The target is a DUF3024 domain-containing protein from Desulfuromonadia.

Target sequence: MRRMSTVMELPELLKKRAEKLLFTFCQQAADDEFRPRHIRYRIEGLHINLYEVRRSAQNPEQHKQLPMAKLRYSPELNQWTLHHQNGEHWQLYLNITPTLELSKLFSAIQQDPLGFFWQE

Starting minibinder sequence: EEEEFEELEEALLSEVGGKLEEEDRELLKMLLKDLRRMMKRAPPAYRRQLLEYMRTLKASSPKYARKILRAHAEFKKERAAQ

Computed backbone of the complex, before any changes:
């Protein structure tokens, strides 16, 4: 609808839906019996940033947050796109088309068949 | 957008392709063909993201570019097998 020349925020209803799905995704990742993963999220403007939390090898009393995925909402598309890190840039993940269904994007991150989202 | 796509396509073939072995250059050509097809079908907002994808790939290290190219080829093979 509008250009993205200024900071835009998610519509409130969309944000609440995303937070519910994010809570479930993070809980399920932590509860995985074979490979528990600790994921945190931050909603910043039209983006959802996902981080994997790991203990610091240098200071085990501290945790580090490793960026792993970015979900971008496009008001023009009314859809989300998924992005993985490429050095200092975020690279669009071509293997899934834009979608409003965040659960599909979470499944793609979890399966990670091409090894783009989970470091090491 | 068509002009930028063609400029990025040419730059990718010369700059990234020039640093690749022959097999990986063929994968680059395959990816660019697929991106052109996607550009034709995509709504404007997605076309802009595809162009950004190309800019990011152009800025990639050779190692990361090869990873992306090989991953795309793997994905394409799996779709064809279905």
């Amino acid at each position: 609808m509008r250009r993205m020349s200024t900071v835009m925020e998610l519509p409130e209803l969309l944000k609440k839906r995303a937070e519910k799905l994010l809570f479930t995704f993070c809980q399920q990742a932590a509860d995985d019996e074979f490979r528990p993963r600790h994921i945190r999220y931050r909603i910043e403007g039209l983006h959802i940033n996902l981080y994997e939390v790991r203990r610091s090898a240098q200071n085990p009393e501290q945790h580090k947050q490793l960026p792993m995925a970015k979900l971008r909402y496009s008001p023009e598309l009314n859809q989300w796109t998924l992005h993985h890190q490429n050095g200092e840039h975020w690279q669009l993940y071509l293997n899934i088309t834009p979608t409003l269904e965040l659960s599909k994007l979470f499944s793609a991150i979890q399966q990670d068949p091409l090894g783009f989202f989970w470091q090491e | 957008e068509e002009e930028e796509f063609e400029e990025l396509e040419e730059a990718l073939l010369s700059e990234v392709g020039g640093k690749l072995e022959e097999e990986d250059r063929e994968l680059l050509k395959m990816l660019l063909k697929d991106l052109r097809r996607m550009m034709k079908r995509a709504p404007p907002a997605y076309r802009r993201q595809l162009l950004e994808y190309m800019r990011t790939l152009k800025a990639s290290s050779p190692k990361y570019a090869r990873k992306i190219l090989r991953a795309h080829a793997e994905f394409k093979k799996e779709r064809a097998a279905q």

Every structure and outcome here comes from computation, so the verdicts reflect predicted interfaces and not measured affinities.

Round 1 makes the substitution Y53F in the binder's third helix. Y53 lies against target Q91, L92 and L94 and forms a backbone hydrogen bond with Q91. The Y53F variant is predicted to bind much less avidly than the starting design, which remains the current lead. Phenylalanine keeps all of these interactions and lacks only the hydroxyl group, so the contacts do not explain the drop.

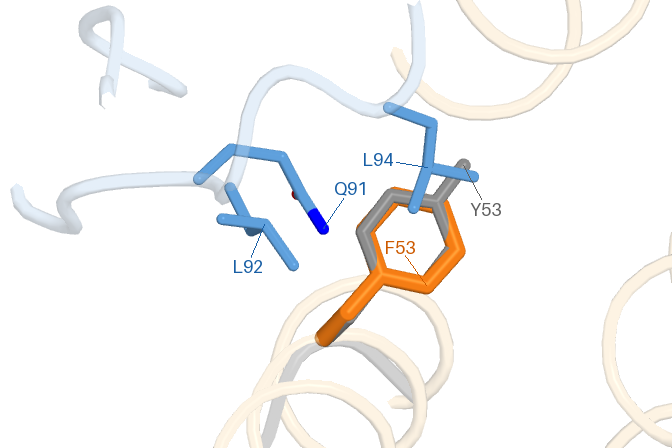
Y53F beside target Q91, L92 and L94, with the old side chain in gray, the new one in orange and target residues in blue. These views use one predicted model apiece and draw its polar contacts as dashes; a bond that most other predictions lack is treated as absent in the text.

Round 2 tries Y53T, replacing the same ring over target Q91, L92 and L94. Under this substitution, the interface is expected to become far weaker, and the lead stands. The variant cannot be placed on the target with confidence. Threonine is short and branches at its beta carbon, so it probably cannot cover the two leucines and may also suit the helix less well.

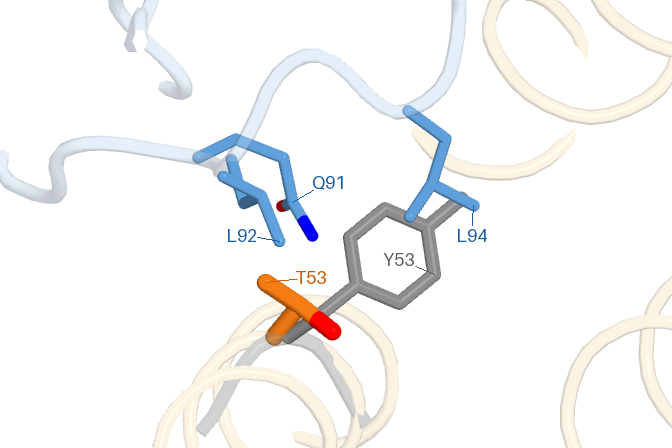
Y53T overlaid on the earlier design's pose, with target Q91, L92 and L94.

Round 3 evaluates L57H, one turn further along helix 3, where the leucine only grazes target Q91. This binder is modelled to bind much more weakly than the current lead and is set aside. No reliable binding arrangement emerges. Since L57 does so little against the target, it may instead support the binder's own hydrophobic packing, where a polar ring would fit poorly.

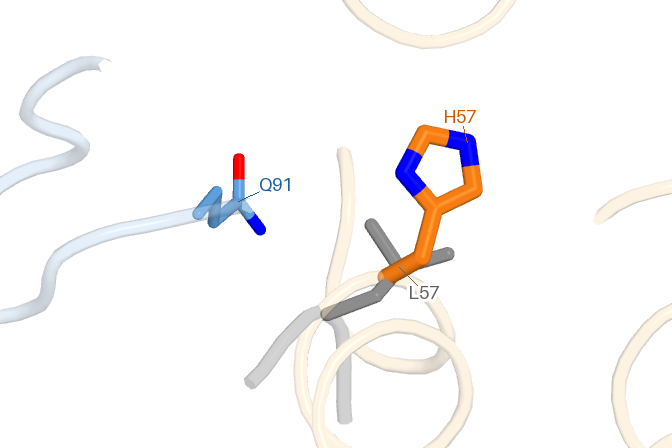
L57H near target Q91.

Round 4 turns to helix 4 with K67R. The binder's lysine donates a hydrogen bond to the backbone of target G115 and rests against F116. The predicted binding verdict is neutral, and the lead keeps K67. Arginine reproduces both interactions, plausibly because either residue offers a long aliphatic stem ending in a positively charged donor.

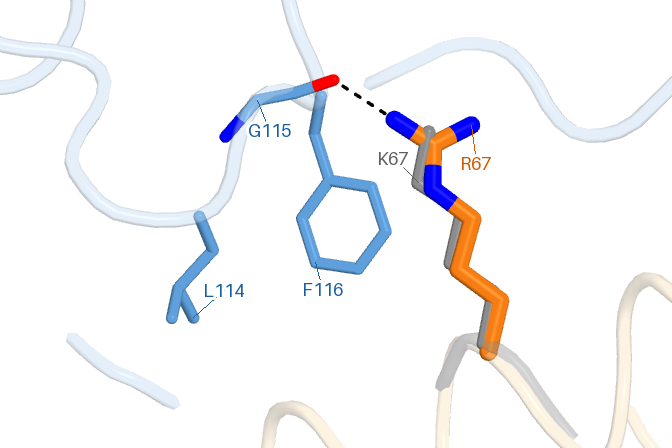
K67R with target L114, G115 and F116.

Round 5 tests Y46I near the start of helix 3, where the tyrosine meets target L77, L92 and P98. The calculations indicate that Y46I strongly disfavors complex formation, so tyrosine stays. Isoleucine still reaches L77 and P98 but no longer L92. A broad ring probably fills this nonpolar patch better than a compact, branched side chain does.

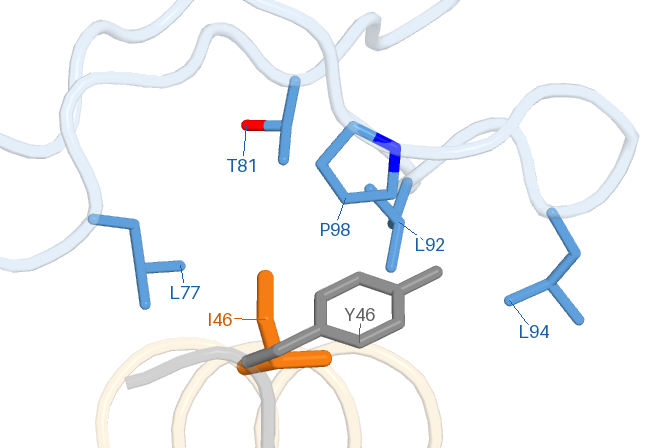
Y46I among target L77, T81, L92, L94 and P98.

Round 6 combines Y53F with Y64M. Y53 sits on target Q91, L92 and L94, while Y64, in helix 4, contacts target N86 and hydrogen-bonds to the backbone of Q85. With both substitutions in place, predicted binding rises, and the double variant becomes the current lead.

F53 preserves the tyrosine's contacts. M64 stays against N86 but gives up the hydrogen bond, and binder Y46 loses touch with target L92. The contacts therefore offer no clear reason for the gain, although flexible methionine may settle more easily than a rigid ring. Comparison with round 1 shows that Y64M helps when F53 is present, but not how it would fare alone. A substitution that is costly by itself can still belong to a better combination.

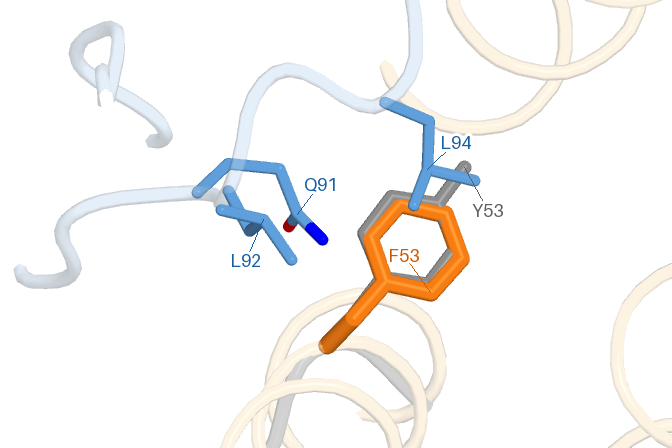
The Y53F part of the pair, with target Q91, L92 and L94.

Round 7 introduces A45I at the beginning of helix 3, where the alanine sits against target loop residues E76 and L77. The A45I variant is likely to bind far less avidly than the current lead, and it is dropped. Isoleucine touches the same two residues, but its neighbors change. Binder Y46 trades target L77 for T81 and L92, and binder R48 loses its salt bridge to target E76. The added bulk seems to shift this end of the helix against the loop.

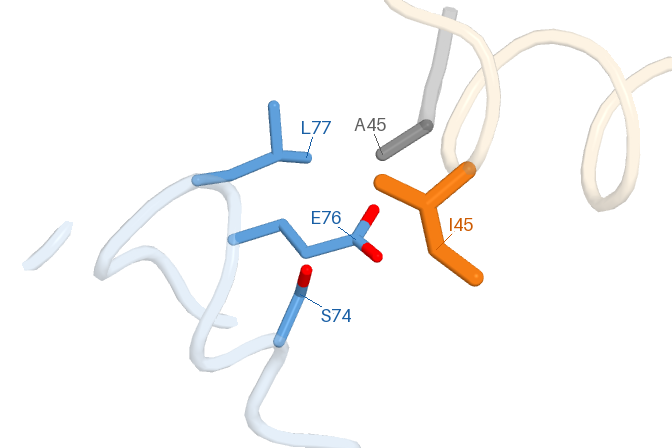
A45I next to target S74, E76 and L77.

Round 8 makes F53L, exchanging the ring that spans target Q91, L92 and L94. The modelled interface becomes much weaker, so the lead retains F53. Leucine keeps the backbone hydrogen bond and both leucine contacts but stops packing against Q91, while binder Y46 regains target L92. Hydrophobicity alone appears insufficient here, and the flat face of a ring may be what covers the whole site.

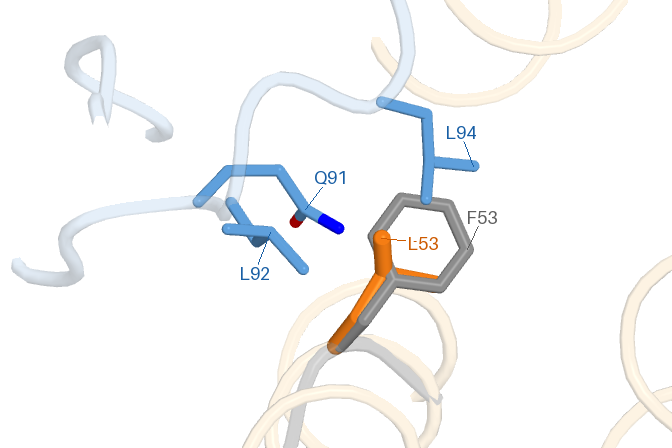
F53L with target Q91, L92 and L94.

Round 9 evaluates P43A in the binder loop before helix 3, where the proline leans on target L77. This binder is predicted to bind about as strongly as the current lead, which is kept. Alanine only brushes L77, suggesting that close packing from this position contributes little.

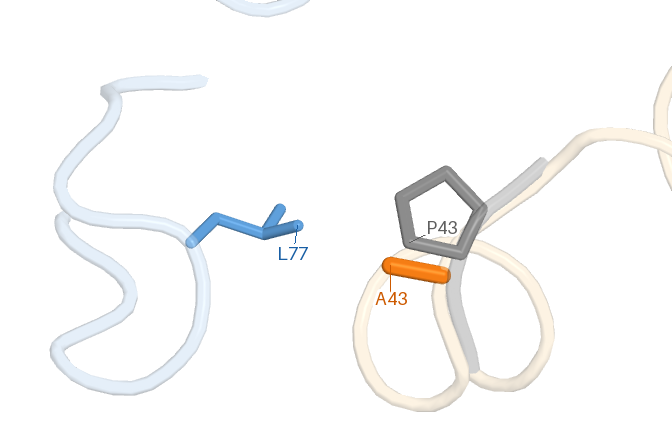
P43A beside target L77.

Round 10 tries F53I, again at the ring lying on target Q91, L92 and L94. The computed verdict on binding is strongly unfavorable, and the lead is unchanged. The prediction yields no dependable docking. Like threonine, isoleucine is beta-branched, and like leucine it lacks an aromatic face, so it probably matches this surface poorly.

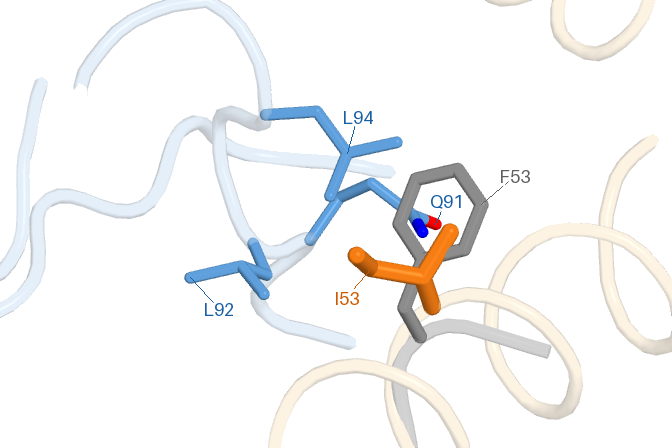
F53I superimposed on the earlier design's pose, with target Q91, L92 and L94.

Round 11 pairs L57I with M64I. Binder L57 makes only glancing contact with target Q91, and M64 rests on target N86. The calculations indicate that the pair heavily disfavors complex formation, and neither substitution is kept. The binder's placement becomes uncertain. Both changes put branching next to the backbone, which could disturb helix packing, but their effects cannot be separated.

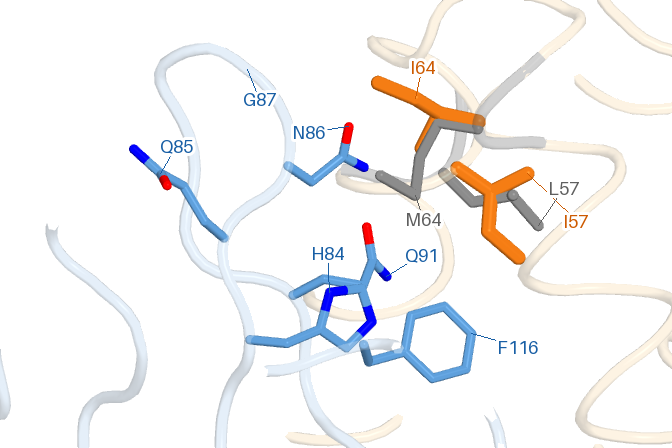
L57I and M64I laid over the earlier design's pose, with target H84, Q85, N86, G87, Q91 and F116.

Round 12 combines A45G and F53M. A45 contacts target E76 and L77, and F53 covers target Q91, L92 and L94. With these two in place, predicted binding falls sharply, and the lead carries on without them. There is no trustworthy model of the complex to inspect. Glycine tends to loosen a helix and methionine removes the ring, so either or both could be responsible.

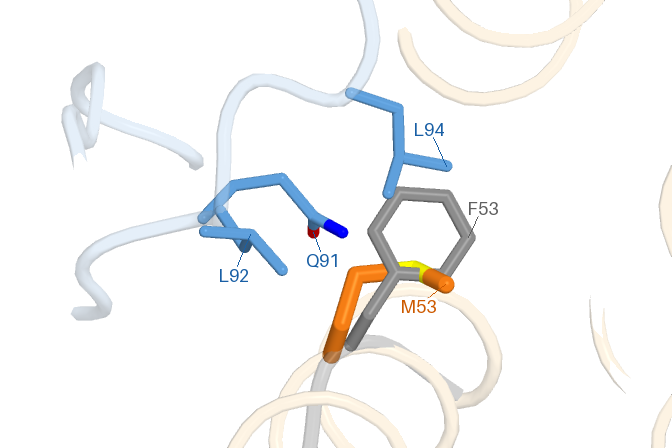
The F53M part of the pair, with target Q91, L92 and L94.

Round 13 tests T56I in helix 3. In the current lead, this threonine touches target H89 and hydrogen-bonds to Q91. The T56I variant is expected to bind more avidly and takes over as the lead. Isoleucine gives up the hydrogen bond but packs against N86, H89 and Q91. Elsewhere, binder L35 regains target L94 and Y46 regains target L92.

The likely lesson is that polar target residues need not have polar partners. Their carbon atoms, amide planes and rings also offer packing surface, and here covering that surface seems to be worth more than the hydrogen bond.

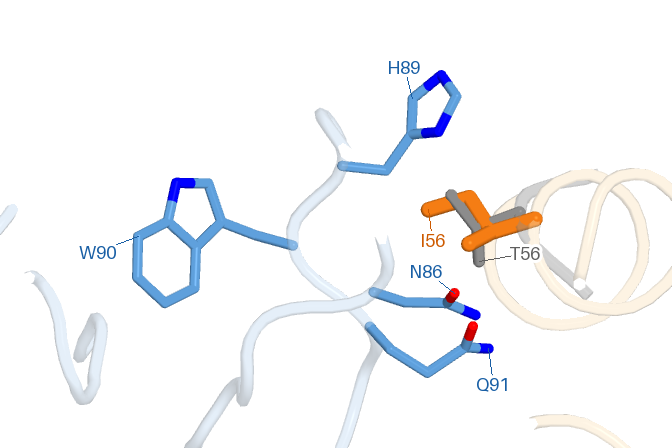
T56I among target N86, H89, W90 and Q91.

Round 14 makes L35Y together with I68A. L35, in helix 2, reaches target L94, while I68, in helix 4, nestles against target H84, Q91 and F116. Under this pair, the interface is predicted to become far weaker, so both original residues stay. No convincing bound position is found. Tyrosine might crowd its surroundings and alanine might leave a cavity, but neither is tested alone.

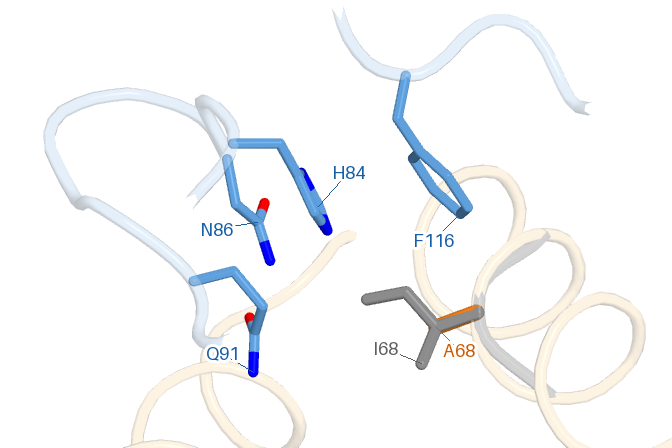
The I68A part of the pair, overlaid on the earlier design's pose with target H84, N86, Q91 and F116.

Round 15 evaluates Q49L in helix 3, where the glutamine both touches and hydrogen-bonds to target T81. This binder is computed to bind more strongly than the current lead and replaces it. Leucine loses the hydrogen bond and makes only light contact with target R72, L77, T81, H83 and L92. These touches do not clearly explain the gain, though leucine favors helices and should cost less than glutamine to remove from water.

Binder Y46 also slips off target L92 again. That contact comes and goes in both better and worse variants, so its loss alone is unlikely to explain round 5.

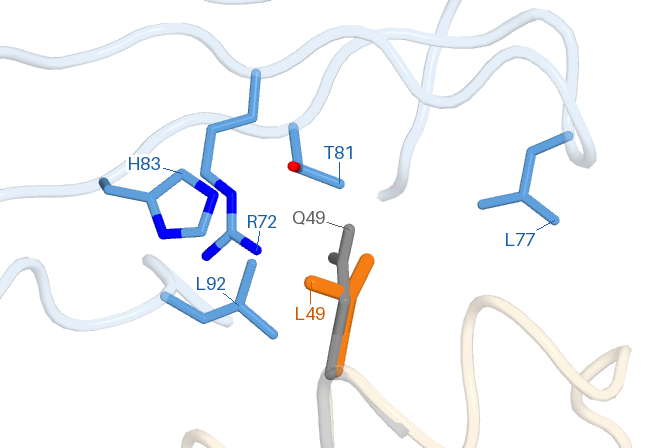
Q49L surrounded by target R72, L77, T81, H83 and L92.

Round 16 introduces E74P in helix 4, at a glutamate with no consistent contact with the target. The predicted binding verdict is strongly unfavorable, and the lead keeps E74. The variant has no well-defined position on the target. Proline lacks the backbone NH that a helix needs, so it probably distorts the segment presenting binder A71 and F75.

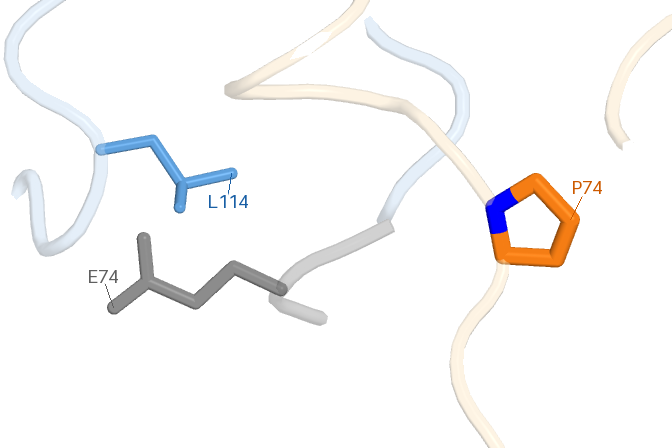
E74P superimposed on the earlier design's pose, near target L114.

The best design overall is the lead from round 15. It carries Q49L, Y53F, T56I and Y64M, has a confidently modelled interface, and is predicted to bind far better than the starting design.

Final sequence: EEEEFEELEEALLSEVGGKLEEEDRELLKMLLKDLRRMMKRAPPAYRRLLLEFMRILKASSPKMARKILRAHAEFKKERAAQ

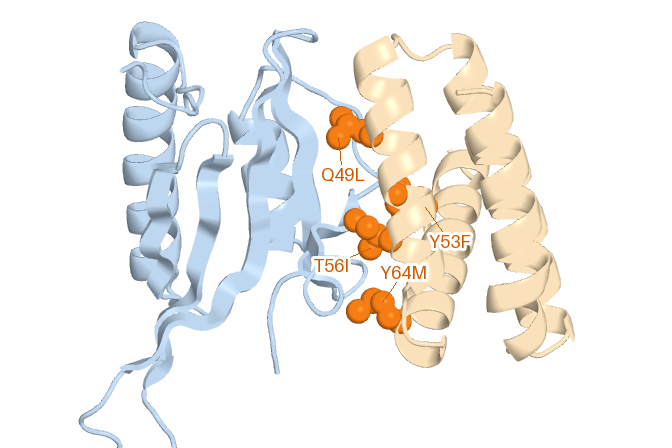
The whole final complex, with the target in pale blue, the binder in pale orange and the side chains that differ from the start as orange spheres.

For this target, the predictions favor an interface carried by binder helices 3 and 4, with aromatic rings at two positions. One is Y46, against target L77 and P98. The other is position 53, across target Q91, L92 and L94, where phenylalanine succeeds in company with M64 beside target N86. Around these rings, the predictions prefer leucine at 49 and isoleucine at 56 to the original hydrogen-bonding residues, and small alanine at 45 against target E76 and L77.

The best model also retains salt bridges from binder R48 to target E76 and from binder E52 to target R72. Binder I68 and A71 lie on target F116, L35 on target L94 and F75 on target N95, though the individual worth of these contacts is untested. Position 67 accepts lysine or arginine as a donor to the backbone of target G115, and position 43 accepts proline or alanine.

The predictions argue against non-aromatic replacements at 46 or 53, added bulk at 45, histidine at 57 and proline within helix 4. The last two show that a residue with little or no target contact can still matter, probably by holding the binding helices in shape.